User: The target is human protein Hikeshi (HIKESHI): MFGCLVAGRLVQTAAQQVAEDKFVFDLPDYESINHVVVFMLGTIPFPEGMGGSVYFSYPDSNGMPVWQLLGFVTNGKPSAIFKISGLKSGEGSQHPFGAMNIVRTPSVAQIGISVELLDSMAQQTPVGNAAVSSVDSFTQFTQKMLDNFYNFASSFAVSQAQMTPSPSEMFIPANVVLKWYENFQRRLAQNPLFW

The starting minibinder is: SVFYLAEDIRQALEYVQRIYEDAKKRLEQGDVEKALRALQVAYKFAKIALERAQELGLTELIEEAQELIQQIEELMEKIRESQ

Co-folded model of the target and the binder:
Amino acid sequence: MFGCLVAGRLVQTAAQQVAEDKFVFDLPDYESINHVVVFMLGTIPFPEGMGGSVYFSYPDSNGMPVWQLLGFVTNGKPSAIFKISGLKSGEGSQHPFGAMNIVRTPSVAQIGISVELLDSMAQQTPVGNAAVSSVDSFTQFTQKMLDNFYNFASSFAVSQAQMTPSPSEMFIPANVVLKWYENFQRRLAQNPLFW
Amino acid sequence: SVFYLAEDIRQALEYVQRIYEDAKKRLEQGDVEKALRALQVAYKFAKIALERAQELGLTELIEEAQELIQQIEELMEKIRESQ
């Protein structure tokens, strides 16, 4: 359903469901993160008339979660880039994640996605410094990274007929993701703009 | 690839299953309104997951989605009959 991407990290695609309409991604070592991309994987859209409010949560000085509204993703705008570097000491927003203390670890933040009615989302105001006005270069980076991962991983794919009697399924060796990650990081370290 | 699409559908059905089980617990606790709201959300996602599984010809996922949809429909109907 959802993806979460930080530059120089593997894409996350397995959101933790914390309510029927609420999903979270953990961001370890969040103090080193400047931007986060939240996107729809595209297989499972939002139900008609619904979309996603995107929140950032970090632990305050007492270890309590502070939630801030970053912005939105919808079927019409299925990806967004958010700047979080300026939010790590800001005041909280009103949020739908309740009183649950989801973040207890001092170095771990969260991205929260709340599935809501579009009309309800239209009445919400994101924090003023979260939205990235130009997404072209970061969107190009994200697309090129996903294309690079897909092409690399596909070169190792085997049919299920080669491994099992169900020939319609494809499998990837478990170490392919690690090999891709190491190669991508090396290339990025040599040329931060190779993308 | 079909592998990514199948895994995304399977994950969505796992979310639906959790919502269904939680809704049953809420109903046992007398929290009928929250149980019905949760089932309506689960139903919407299950119907979308079924449609995608059918488009891809993923027989096992079609069957899983249909079973979940039937369970959700039966439970929602039980709630309506008791009100």

All structures and binding outcomes here are computed predictions, not measurements.

Determine whether binding rises after the binder edits Ile9Ser and Gln11Lys.

Expert: No, it is predicted to fall. On the binder's first helix, Ile9 rests against target Thr43, and Gln11 hydrogen-bonds to the backbone of target Thr13. Serine offers less nonpolar surface, but the mutant has no reliable pose, and either edit could be responsible. The starting design remains the reference, the best so far, on which each mutant is built.

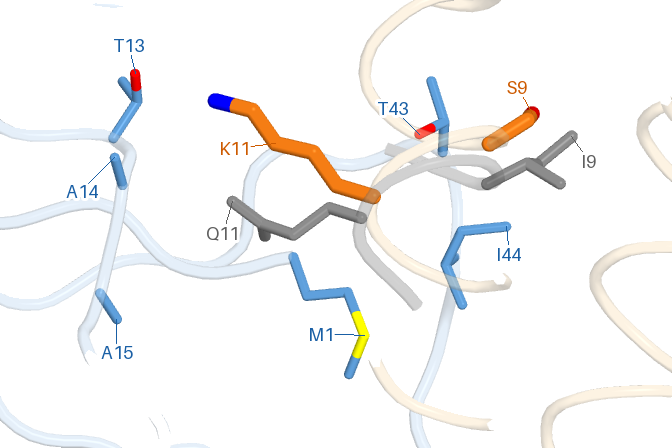
Gln11Lys and Ile9Ser near target Thr13 and Thr43, with old side chains gray, new ones orange and target residues blue. In every panel, a dashed line is a polar contact in that particular model; the discussion ignores those that don't recur across predictions.

User: Does the Asp8Leu, Arg52Gln mutant lose affinity for the target?

Expert: Yes, predicted affinity drops. Binder Asp8 hydrogen-bonds to target Thr43 and the Met1 backbone, while binder Arg52 bonds to the Thr43 backbone. Leucine's side chain cannot hydrogen-bond and glutamine has less reach than arginine, so both links may suffer, though the new pose is uncertain.

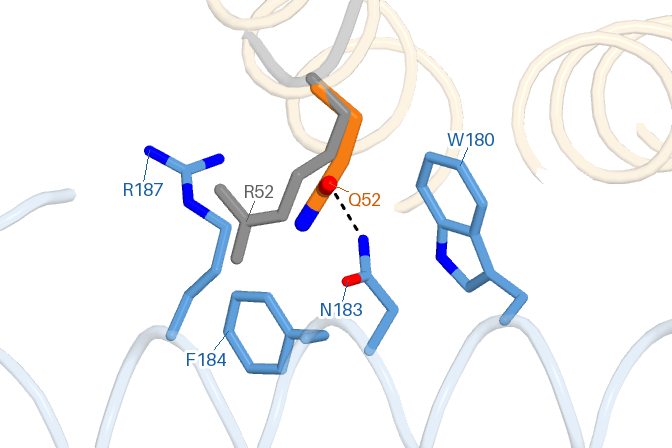
Arg52Gln near target Trp180, Asn183, Phe184 and Arg187, with the old binder laid onto the new pose.

User: Give me a call on Leu5Ile with Gln11His: keep, cut, or indifferent?

Expert: Cut; modelled binding worsens. Binder Leu5 lies against target Thr43, and Gln11 reaches the target's Thr13 backbone. The replacements may fit less well, but without a dependable pose the contacts cannot settle why.

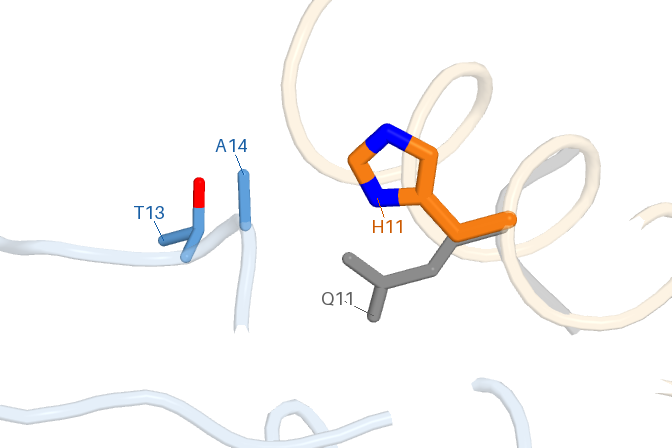
Gln11His near target Thr13 and Ala14, with the old binder laid onto the new pose.

User: Quick question: do Gln11Arg and Asp22Arg make it bind better?

Expert: Yes, predicted binding goes up, and this becomes the reference. Binder Arg11 keeps the bond to target Thr13 and adds contact with Ala14. Binder Asp22 has no steady partner, whereas Arg22 grazes target residues Gln17 through Glu20. The pose shifts, and binder Arg26 gains a salt bridge to target Glu20. Replacing a negative charge near that glutamate may help, but the edits' effects cannot be separated.

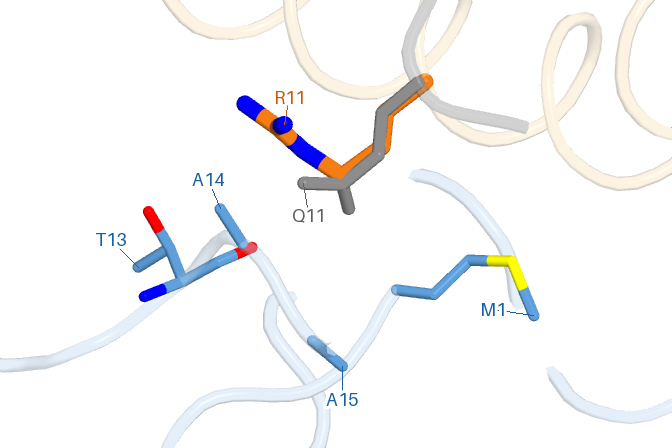
Gln11Arg beside target Met1, Thr13, Ala14 and Ala15.

User: What is your verdict on Arg26His: a help, a hindrance, or neither?

Expert: Neither, really, as predicted, so Arg26 stays. Its salt bridge to target Glu20 becomes a hydrogen bond from histidine. Binder Arg11 loses its bond to target Thr13, while binder Arg22 gains one to the target's Gln17 backbone, and binder Phe3 and Tyr4 meet target Phe156 and Phe152. These changes may cancel out.

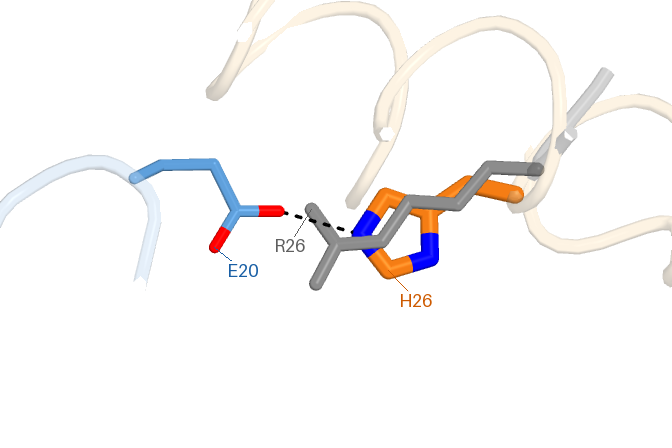
Arg26His beside target Glu20.

User: Up, down, or flat: binding after Lys44Trp?

Expert: Down sharply, in the prediction. Lys44, on the binder's second helix, leans on target Pro47. A bulky, rigid indole may not fit where that flexible chain does, although the mutant cannot be placed with confidence.

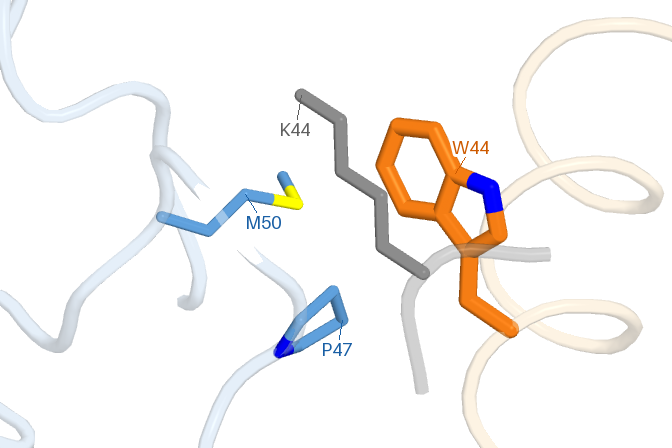
Lys44Trp near target Pro47 and Met50.

User: Determine whether binding rises after Arg11Ala.

Expert: No, computed binding falls steeply, and no trustworthy pose emerges. Alanine cannot reproduce arginine's hydrogen bond to target Thr13 and is probably too short to meet Ala14. This lone edit suggests the reference depends heavily on Arg11.

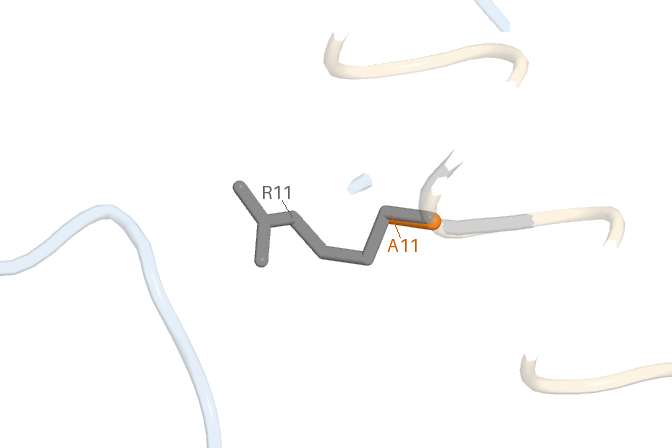
Arg11Ala, with the old binder laid onto the new pose and no target residue close enough to draw.

User: Does the Phe45Trp mutant lose affinity for the target?

Expert: No, it gains a great deal of predicted affinity and becomes the reference. Binder Phe45 sits among target Met1, Ile44, Pro47 and Val115. Tryptophan keeps those contacts, reaches target Phe23 and hydrogen-bonds to the Pro45 backbone. Its larger ring probably fills this hydrophobic patch better, and it carries an NH donor that phenylalanine lacks. Nearby, binder Val41 picks up target Met50, while binder Ile48 leaves Pro47.

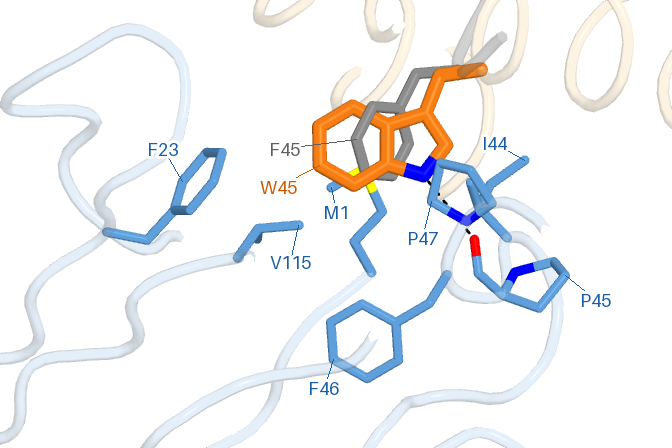
Phe45Trp among target Met1, Phe23, Ile44, Pro45, Pro47 and Val115.

User: Your call on Arg52Asp: keep, cut, or indifferent?

Expert: Cut; expected binding is far worse. Binder Arg52 donates a hydrogen bond to the backbone of target Thr43. Short, negative aspartate cannot do that, a plausible cause, though the mutant's placement is unresolved.

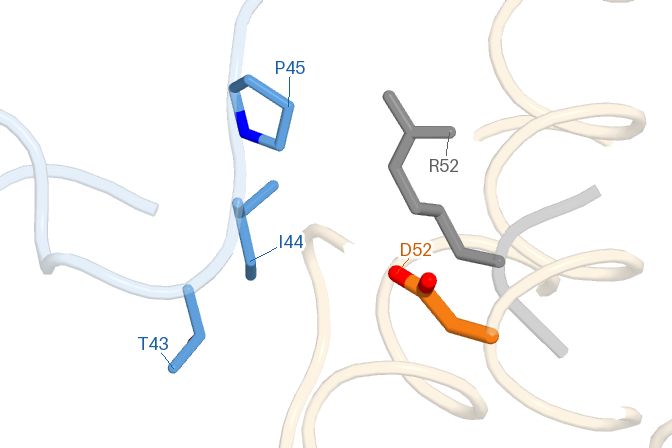
Arg52Asp near target Thr43, Ile44 and Pro45.

User: Quick question: do Tyr15Glu and Val41Leu improve binding?

Expert: No, the mutant is predicted to bind worse. Binder Glu15 still touches target Met1, Gln17 and Phe23, but loses the hydrogen bonds Tyr15 makes to target Ala15 and Gln17. Binder Asp8 and Arg11 also lose bonds to the target backbone. Binder Leu41 keeps target Met50 and adds Asp21, so the contacts point toward position 15 as the cause, without proving it.

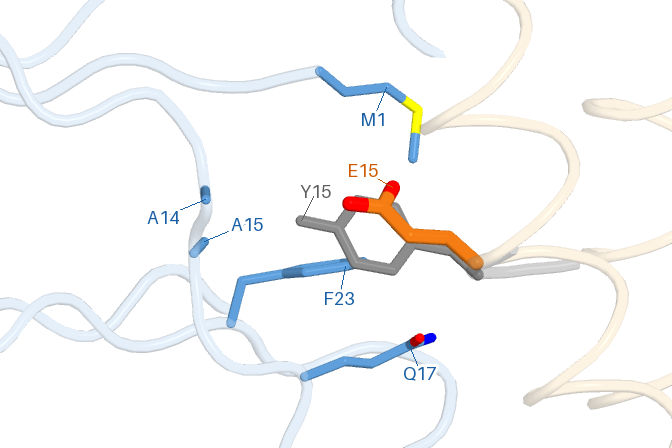
Tyr15Glu beside target Met1, Ala15, Gln17 and Phe23.

User: Is Val41Met with Trp45Tyr a help, a hindrance, or neither?

Expert: Neither for modelled binding, so the reference stands. Binder Tyr45 retains target Met1, Ile44 and Pro47 but gives up Phe23, Val115 and the Pro45 hydrogen bond. Binder Met41 touches target Glu20 as well as Met50, and binder Arg22 bonds to the target's Val18 backbone. These gains may offset the smaller ring.

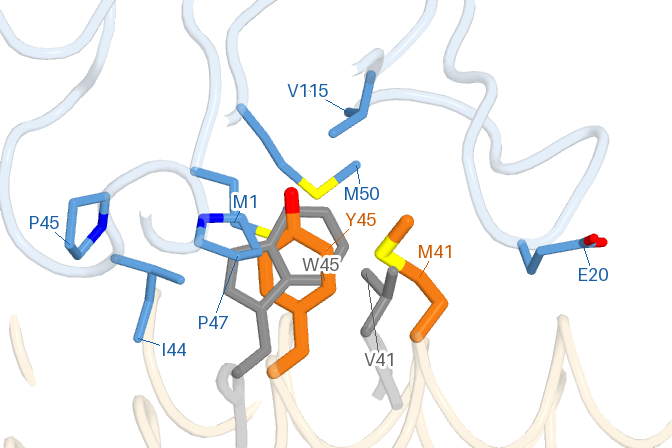
Trp45Tyr and Val41Met among target Met1, Glu20, Ile44, Pro47 and Met50.

User: Up, down, or flat: binding after Asp8Glu and Val41Leu?

Expert: Up, by a large predicted margin, and both edits enter the reference. Binder Glu8 keeps aspartate's contacts and adds hydrogen bonds to the backbone of target Thr43 and Ile44, plus packing against Met1 and Ile44. Its extra methylene probably brings the carboxylate within reach of that loop's NH groups. Binder Leu41 again adds target Asp21, while binder Leu5 leaves Thr43. Neither edit can take sole credit.

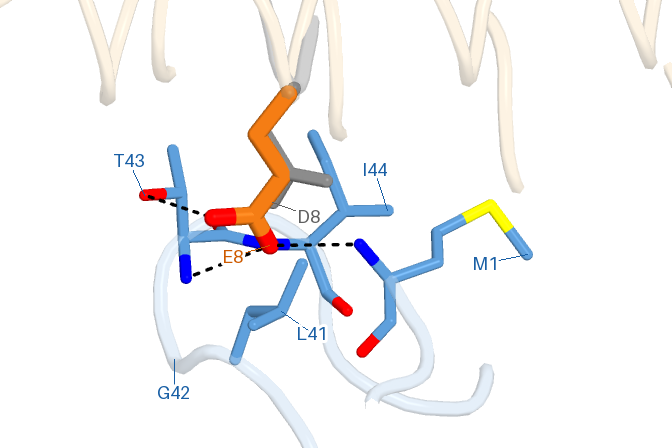
Asp8Glu beside target Met1, Leu41, Gly42, Thr43 and Ile44.

User: Determine whether binding rises after Tyr15Leu.

Expert: No, it falls a long way in the prediction. Leucine still meets target Met1, Gln17 and Phe23 but loses the Ala15 backbone bond, and binder Arg11 lets go of target Thr13 and Ala14. Together with the glutamate mutant, this suggests the site needs tyrosine's combination of ring and hydroxyl.

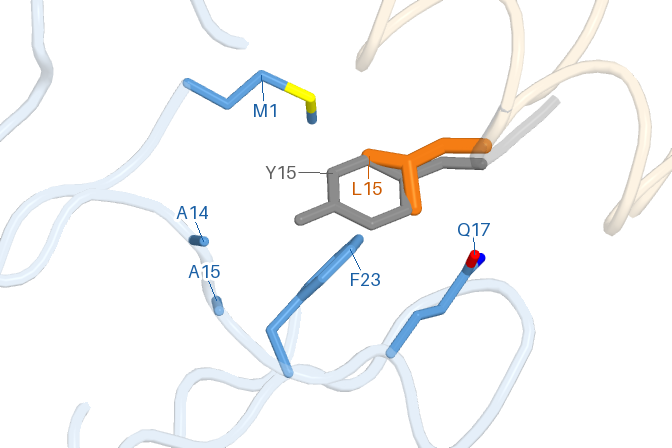
Tyr15Leu beside target Met1, Ala15, Gln17 and Phe23.

User: Does the Ile48Met mutant lose affinity?

Expert: No, computed affinity is preserved, and the reference keeps Ile48. Isoleucine touches target Ile44 and Pro45, whereas methionine touches Pro45 and Pro47. Binder Arg22 gains a salt bridge to target Glu20 as binder Arg11 loses its bond to target Thr13, part of an apparently even trade.

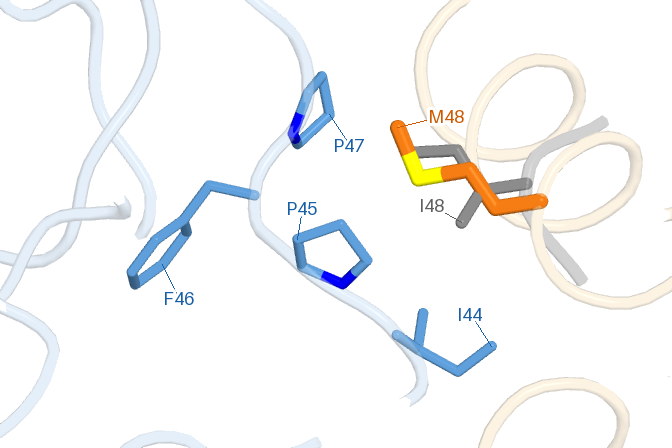
Ile48Met beside target Ile44, Pro45, Phe46 and Pro47.

User: Which design is best overall?

Expert: The one carrying Asp8Glu, Gln11Arg, Asp22Arg, Val41Leu and Phe45Trp, predicted to bind far better than the start: SVFYLAEEIRRALEYVQRIYERAKKRLEQGDVEKALRALQLAYKWAKIALERAQELGLTELIEEAQELIQQIEELMEKIRESQ

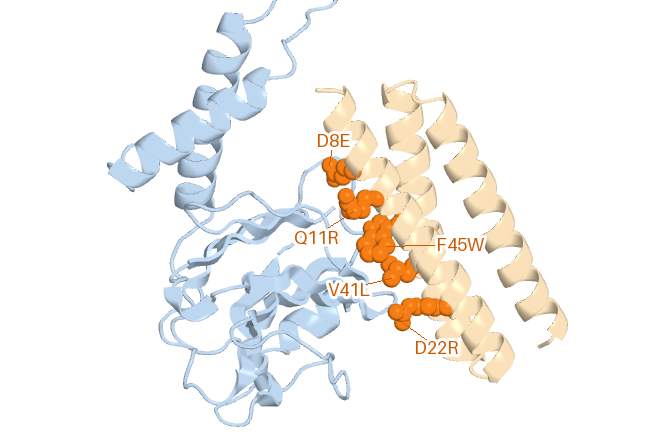
The final complex, target pale blue and binder pale orange, with side chains that differ from the start as orange spheres.

User: What does this target want from a binder?

Expert: The predictions favor side chains that cover the target's hydrophobic patch around Met1, Phe23 and Pro47 and hydrogen-bond to nearby backbone. On the binder, that means tryptophan at 45, tyrosine at 15 and long arginine donors at 11 and 52. They also favor glutamate at 8 with leucine at 41, and arginine at 22 near target Glu20, though these gains come only from paired edits. Binder positions 26 and 48 tolerate histidine and methionine, respectively. The predictions argue against shortening the binder's Arg11 or Arg52, replacing its Tyr15 with leucine or glutamate, or putting tryptophan at 44.